The starting design was a 123-residue nanobody (VHH), modeled against the strands and acidic loops of a DUF2188 domain-containing protein from Marinicauda pacifica.

Target: MAQATARFVSPREDGSWDNKAANASRASSVHETQADAVEAAKTTLRNQGGGELSIQASNGQVREKVSVPGKQHARVLNQ

Starting nanobody: QVQLVETGGGLVQAGGSLRLSCAASGSISNILIIGWFRQAPGKEREFVATISWRSGRTYYADSVKGRFTISRDNGKNMVYLQMHSLKPEDTAIYYCAAKAYISGSYYYVQDYWGQGTQVTVSS

Co-folded model of the target and the binder:
Amino acid sequence: MAQATARFVSPREDGSWDNKAANASRASSVHETQADAVEAAKTTLRNQGGGELSIQASNGQVREKVSVPGKQHARVLNQ
Amino acid sequence: QVQLVETGGGLVQAGGSLRLSCAASGSISNILIIGWFRQAPGKEREFVATISWRSGRTYYADSVKGRFTISRDNGKNMVYLQMHSLKPEDTAIYYCAAKAYISGSYYYVQDYWGQGTQVTVSS
């Protein structure tokens, strides 16, 4: 059972990149580059109290997973 | 709003070449990616090739790699699809399509389509 928020950065066939929730059929935002989508996904996760970001390569394989702390959690960690 | 107009379609023998052109106008600064899709009779519309507006990075369907080349003309808002080694299965209506941001926000996009240009490859 997944209690943490999970997001994916996924390529589309046309070369654009989605920032989407793991169980969503529709992207939260669409970007020209993987990097832009990653930054959007991190921002979303921070605002939602943190979670896991899975970053797909152009071939669709997950190449990286990043744990993103929430805004309040991130402040404590940066003390 | 983005308007797209295709030209360059026609009849060509198998093994031949053809170049399609797409003129983009309107709110073109909002375009994030632009390119070509095609639809053969009785089939669903399928991706052919796109080019990223800012970076110029290109993307191709496997069925056209090595045979088709997409490019942009700097300063003229023109996108080209150069097609080589054409096959009868390339016969389709070719549509220029663009994905562009709405209201200056990259969160929301809309797709824009041209009217299409017919490409017919005879054996």

Numbering runs sequentially along each chain, without an antibody scheme. The binder's CDR2 and framework F47 covered the target's E13, D14 and G15, and CDR2 also reached E32 and the helical D36. CDR1 lay against the target's G15, H31 and E32, while CDR3 followed the strand from S29 to H31 and formed a salt bridge with D14. All structures and binding effects here are computed estimates, untested by experiment.

## Step 1: K99->L

K99->L in CDR3 was computed to be unfavorable. The lysine had formed the salt bridge with the target's D14, despite lying near the like-charged R12. Leucine left no reliable pose, suggesting that the bridge outweighed that repulsion.

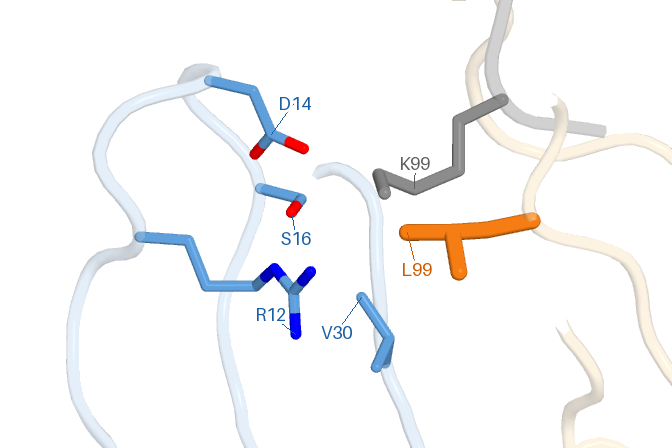
K99->L near the target's R12, D14, S16 and V30, with the old side chain gray, the new one orange and target residues blue. Each close-up shows one of several predicted models, with close polar atoms joined by dashes; the discussion ignores those that don't recur across predictions.

## Step 2: T50->F

T50->F in CDR2 gave a poorer predicted binder. Threonine had rested against the target's D14 and hydrogen-bonded to its backbone. Phenylalanine has no hydroxyl and needs more room, which may explain why the variant could not be placed with confidence.

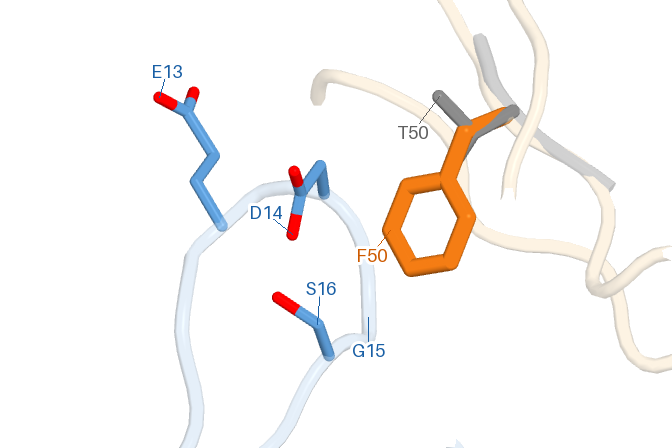
T50->F laid onto the earlier pose, beside the target's E13 to S16.

## Step 3: L32->P

With L32->P in CDR1, predicted affinity was lower. Leucine had leaned on the target's H31 and E32, whereas the proline variant's pose was uncertain. Proline restricts the backbone and may have distorted the loop.

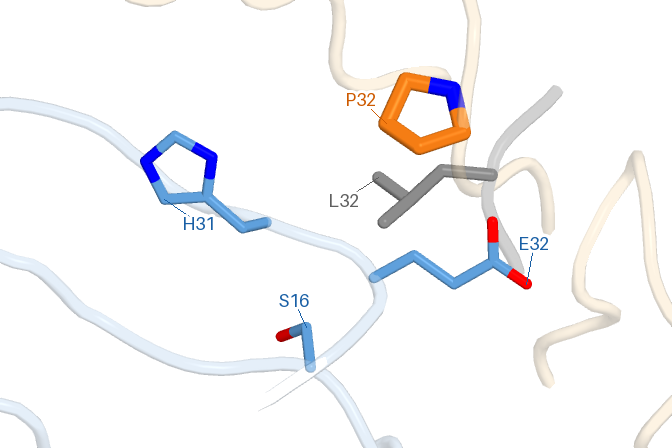
L32->P near the target's S16, H31 and E32.

## Step 4: S52->D

S52->D in CDR2 was also computed to be unfavorable. Serine had sat against the target's E32, so aspartate probably brought two negative charges together. No dependable pose emerged.

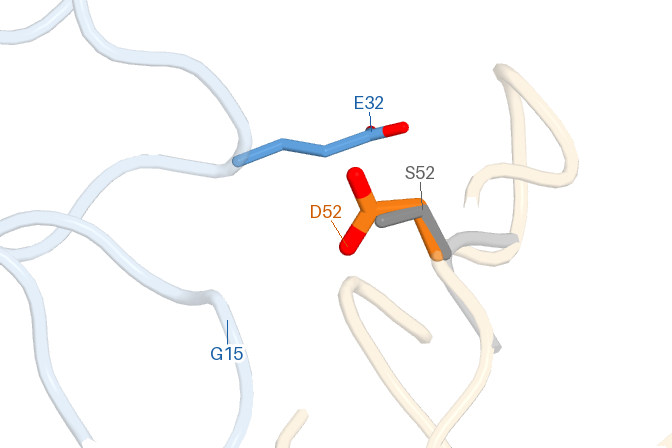
S52->D laid onto the earlier pose, with the target's G15 and E32.

## Step 5: Y101->R

Y101->R in CDR3 left predicted affinity about the same, and the starting design remained the running best. Tyrosine had hydrogen-bonded to the backbone of the target's V30. The arginine variant had no clear pose, so its contacts could not explain the tie.

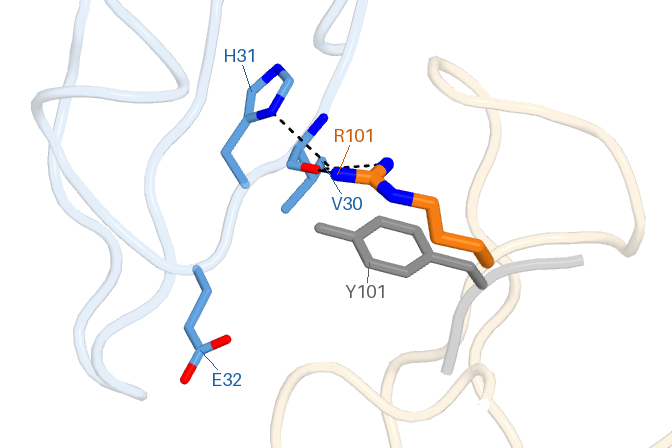
Y101->R beside the target's V30, H31 and E32.

## Step 6: S52->Y, Y106->N and Y107->W

Together, S52->Y in CDR2 and Y106->N and Y107->W in CDR3 made a poorer predicted binder. The original residues had touched the target's E32, H31 and S29, respectively. The variant's placement was unreliable, and no single mutation could be blamed.

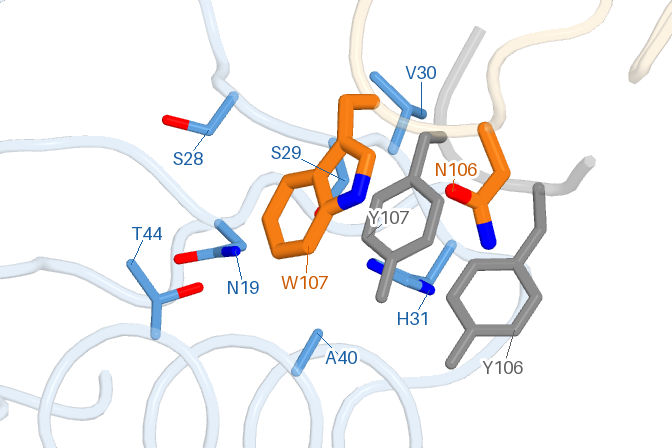
Y107->W and Y106->N, with target residues including S28 to H31.

## Step 7: K99->L, Y101->R and Y106->P

Predicted affinity was lower when CDR3 carried K99->L, Y101->R and Y106->P. These replaced side chains that had met the target's D14, V30 and H31, and left the pose in doubt. K99->L had been unfavorable alone, so losing its salt bridge may have been enough.

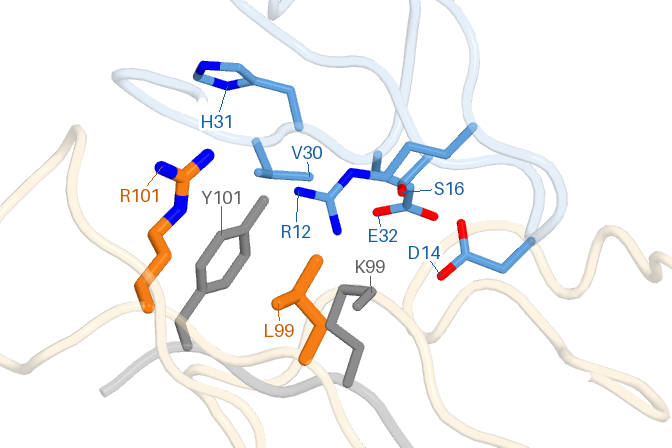
K99->L and Y101->R near the target's R12, D14, S16 and V30 to E32.

## Step 8: Y108->S

Y108->S in CDR3 was computed to be favorable and became the running best. Neither residue made steady contact with the target. However, the binder's Y107 gained a backbone-to-backbone hydrogen bond with the target's V30 and replaced Y106 against H31. Removing the ring may have let the loop settle along that strand.

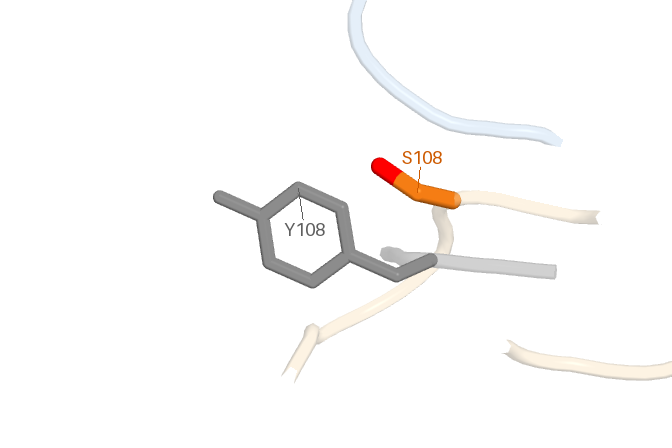
Y108->S, with no target residue near enough to draw.

## Step 9: L32->A

L32->A in CDR1 gave a better predicted binder and was carried forward. Alanine kept leucine's contact with the target's E32 but not H31, and the pose shifted. The binder's I33 moved from the target's D14 and G15 to S16, and its S52 eased away from E32. In CDR3, K99 gained contact with the target's V30 and Y101 hydrogen-bonded to E32. The smaller side chain probably made room for this arrangement.

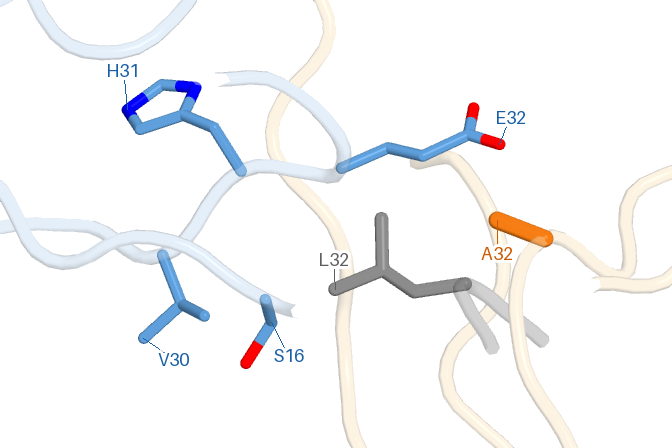
L32->A beside the target's S16 and V30 to E32.

## Step 10: K99->L

On the new running best, K99->L made predicted affinity much lower. Besides bridging to the target's D14, the lysine now lay against S16 and V30. Leucine again gave no trustworthy pose, suggesting that a hydrophobic side chain could not substitute for the charged one.

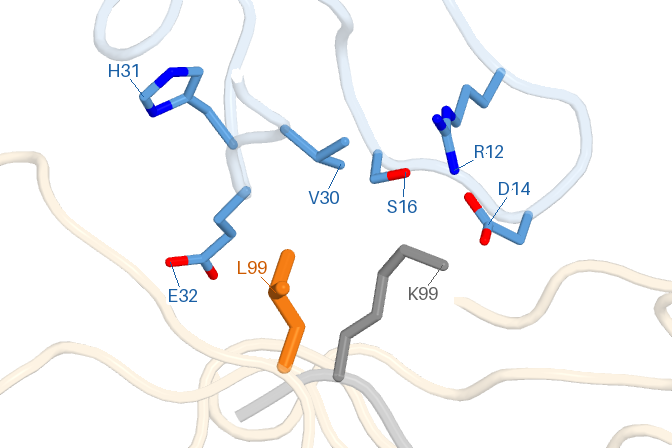
K99->L among the target's R12, D14, S16 and V30 to E32.

## Step 11: S108->L

S108->L in CDR3 was computed to be unfavorable. Serine now grazed the target's S29, V30 and H31, and leucine grazed only the last two, while the binder's Y107 gained contact with H31. These small differences did not explain the outcome, although serine's advantage over both tyrosine and leucine suggested a preference for a small, polar residue.

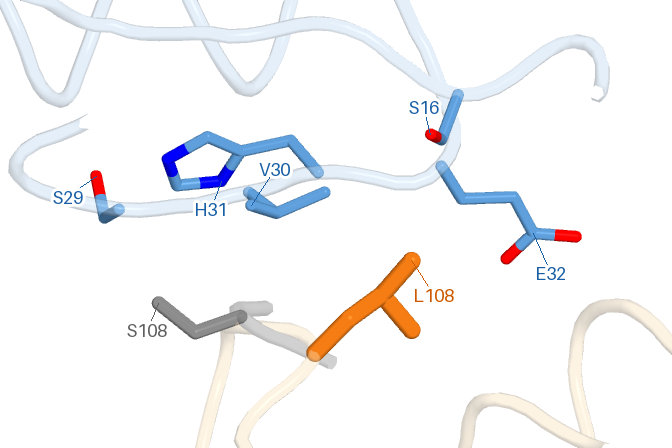
S108->L near the target's S16 and S29 to E32.

## Step 12: Y107->K

Predicted affinity was higher with Y107->K in CDR3, which joined the running best. By this point the tyrosine rested against D36 in the target's helix. Lysine kept that contact, added a salt bridge to D36 and made a backbone hydrogen bond to the target's H31. Pairing the acid with a positive charge probably contributed to the gain.

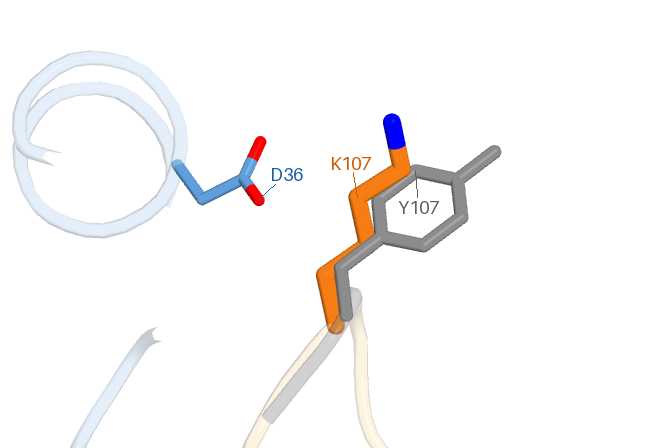
Y107->K beside the target's D36.

## Step 13: A32->I

A32->I in CDR1 produced a much poorer predicted binder. Isoleucine touched the target's H31 as well as E32, much as leucine had. The binder's I33 slid from the target's S16 back to G15, and Y101 lost both its hydrogen bond and its packing with E32. The added bulk seemed to undo the fit that alanine had allowed.

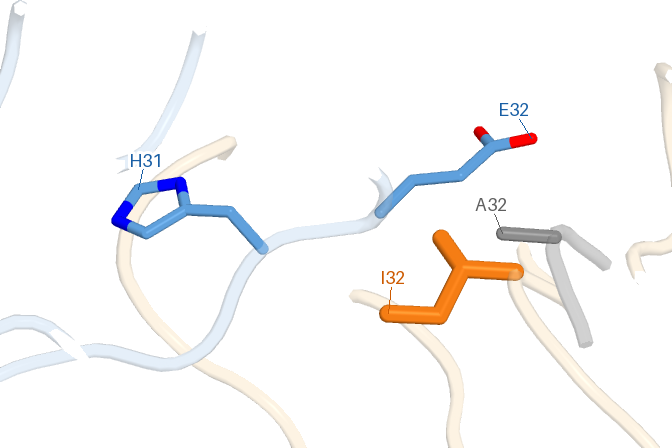
A32->I against the target's H31 and E32.

## Step 14: T50->R, K99->R and V109->Q

The combination of T50->R in CDR2 with K99->R and V109->Q in CDR3 was computed to be strongly unfavorable. T50 and K99 had both held the target's D14, while V109 had lain against V30 and H31, pairing backbones with V30. No convincing pose remained. Longer side chains may have crowded these sites, but their separate effects were unknown.

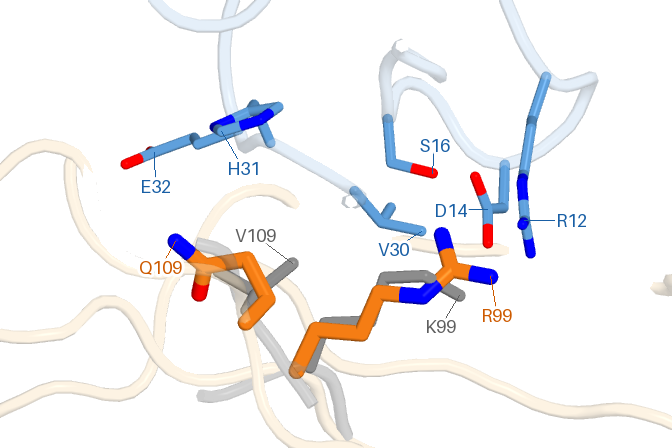
K99->R and V109->Q laid onto the earlier pose, near the target's R12, D14, S16 and V30 to E32.

## Step 15: S103->P

S103->P in CDR3 was computed to be roughly neutral and was not kept. Neither serine nor proline had a lasting contact with the target, and the loop apparently tolerated a stiffer backbone here.

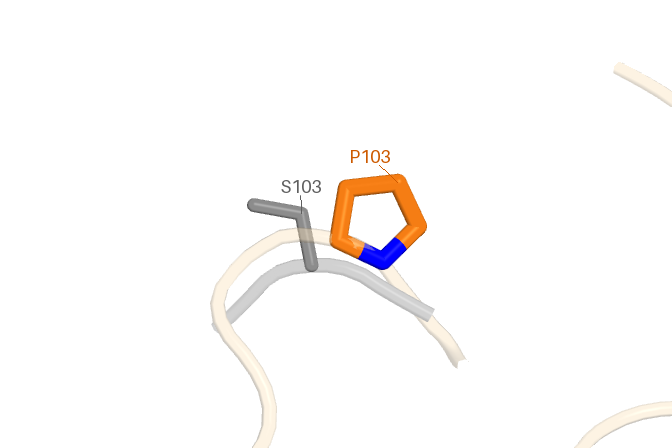
S103->P, with no target residue close enough to show.

## Step 16: N30->S

Predicted affinity was essentially unchanged by N30->S in CDR1, so the running best stood. The position made no consistent contact with the target before or after, which fit the lack of effect.

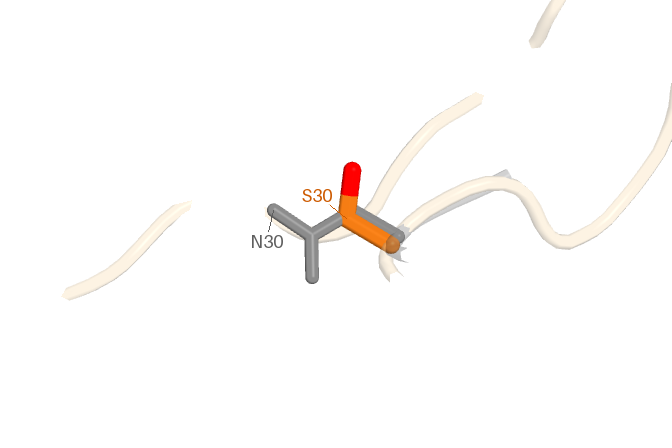
N30->S, with no target residue within drawing range.

## Step 17: N30->S, S52->K and Y106->P

N30->S in CDR1, S52->K in CDR2 and Y106->P in CDR3 together gave a better predicted binder, and all were kept. Where S52 had only brushed the target's E32, lysine lay against G15 and hydrogen-bonded to the backbones of G15 and E32. P106 gave up tyrosine's faint contacts with the target's H31, D36 and E39, and position 30 stayed out of contact. The lysine's bonds were a plausible source of the gain, but neither it nor the proline was tested alone.

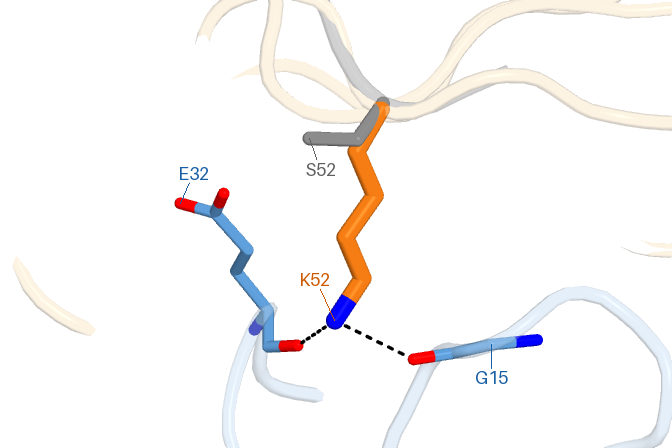
S52->K with the target's G15 and E32.

## Step 18: Y59->F

Y59->F in CDR2 was about as good a predicted binder as the running best and was not adopted. Both rings lay against the target's D14 and G15, so the hydroxyl appeared dispensable.

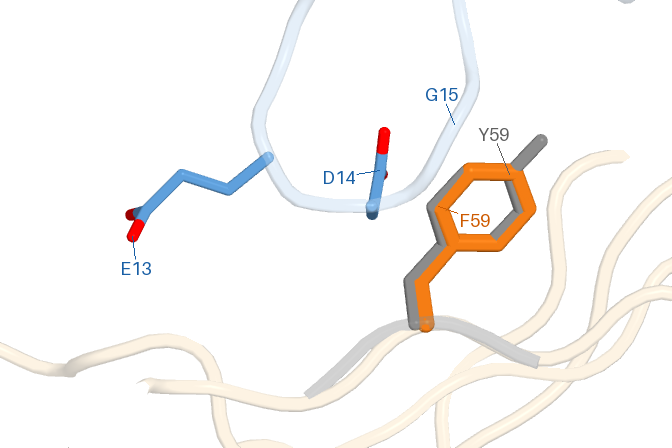
Y59->F beside the target's E13, D14 and G15.

## Step 19: Y59->D

With Y59->D in CDR2, predicted affinity was far lower, and the pose could no longer be resolved. The mutation removed the ring covering the target's D14 and G15 and probably put a negative charge near E13 and D14. Either effect could have contributed.

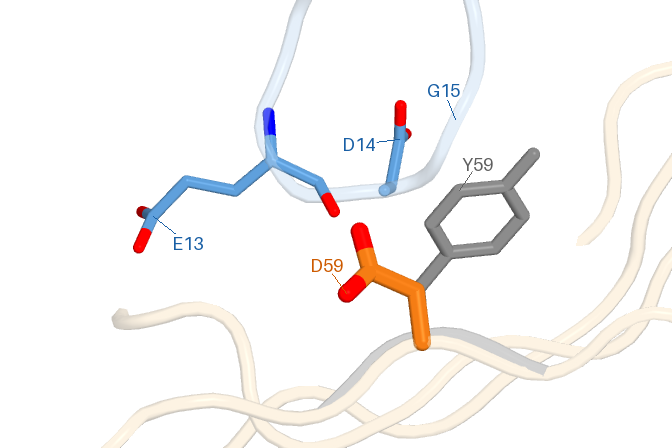
Y59->D laid onto the earlier pose, near the target's E13, D14 and G15.

## The final design

The best design overall came from step 17 and carried N30->S, L32->A, S52->K, Y106->P, Y107->K and Y108->S. It was a far better predicted binder than the start, with a confidently modeled interface.

Final nanobody: QVQLVETGGGLVQAGGSLRLSCAASGSISSIAIIGWFRQAPGKEREFVATIKWRSGRTYYADSVKGRFTISRDNGKNMVYLQMHSLKPEDTAIYYCAAKAYISGSPKSVQDYWGQGTQVTVSS

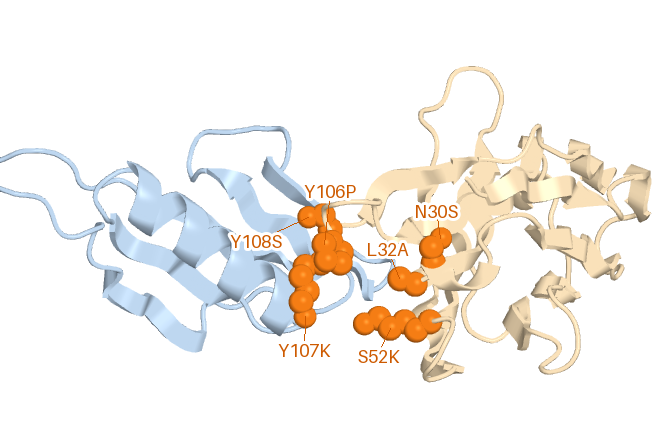
The final complex, with the target pale blue, the binder pale orange and side chains that differ from the start as orange spheres.

## What the target wants

The predictions favored a binder that gripped both the target's loop around D14 and its stretch from V30 to D36. At the loop, they favored lysine at binder position 99 for the salt bridge, threonine at 50 for the backbone hydrogen bond, and an aromatic ring at 59. The binder's F47 and I33 added contacts nearby but were never varied.

Along the other stretch, the favored design paired the binder's K107 with the target's D36, hydrogen-bonded Y101 to E32 and laid the backbone of V109 against V30. Lysine at binder position 52 linked the two regions through the backbones of G15 and E32, although it was only tested in combination. Small residues, alanine at 32 and serine at 108, seemed to help their neighbors fit, while positions 30 and 103 tolerated the mutations tried.

The predictions argued against aspartate at binder positions 52 and 59, leucine at 99, phenylalanine at 50, proline at 32, and bulky side chains at 32 or 108. Positive charge was not uniformly favored on this acidic surface, since no arginine variant improved on the running best. The favored lysines each reached a specific acid or stretch of backbone.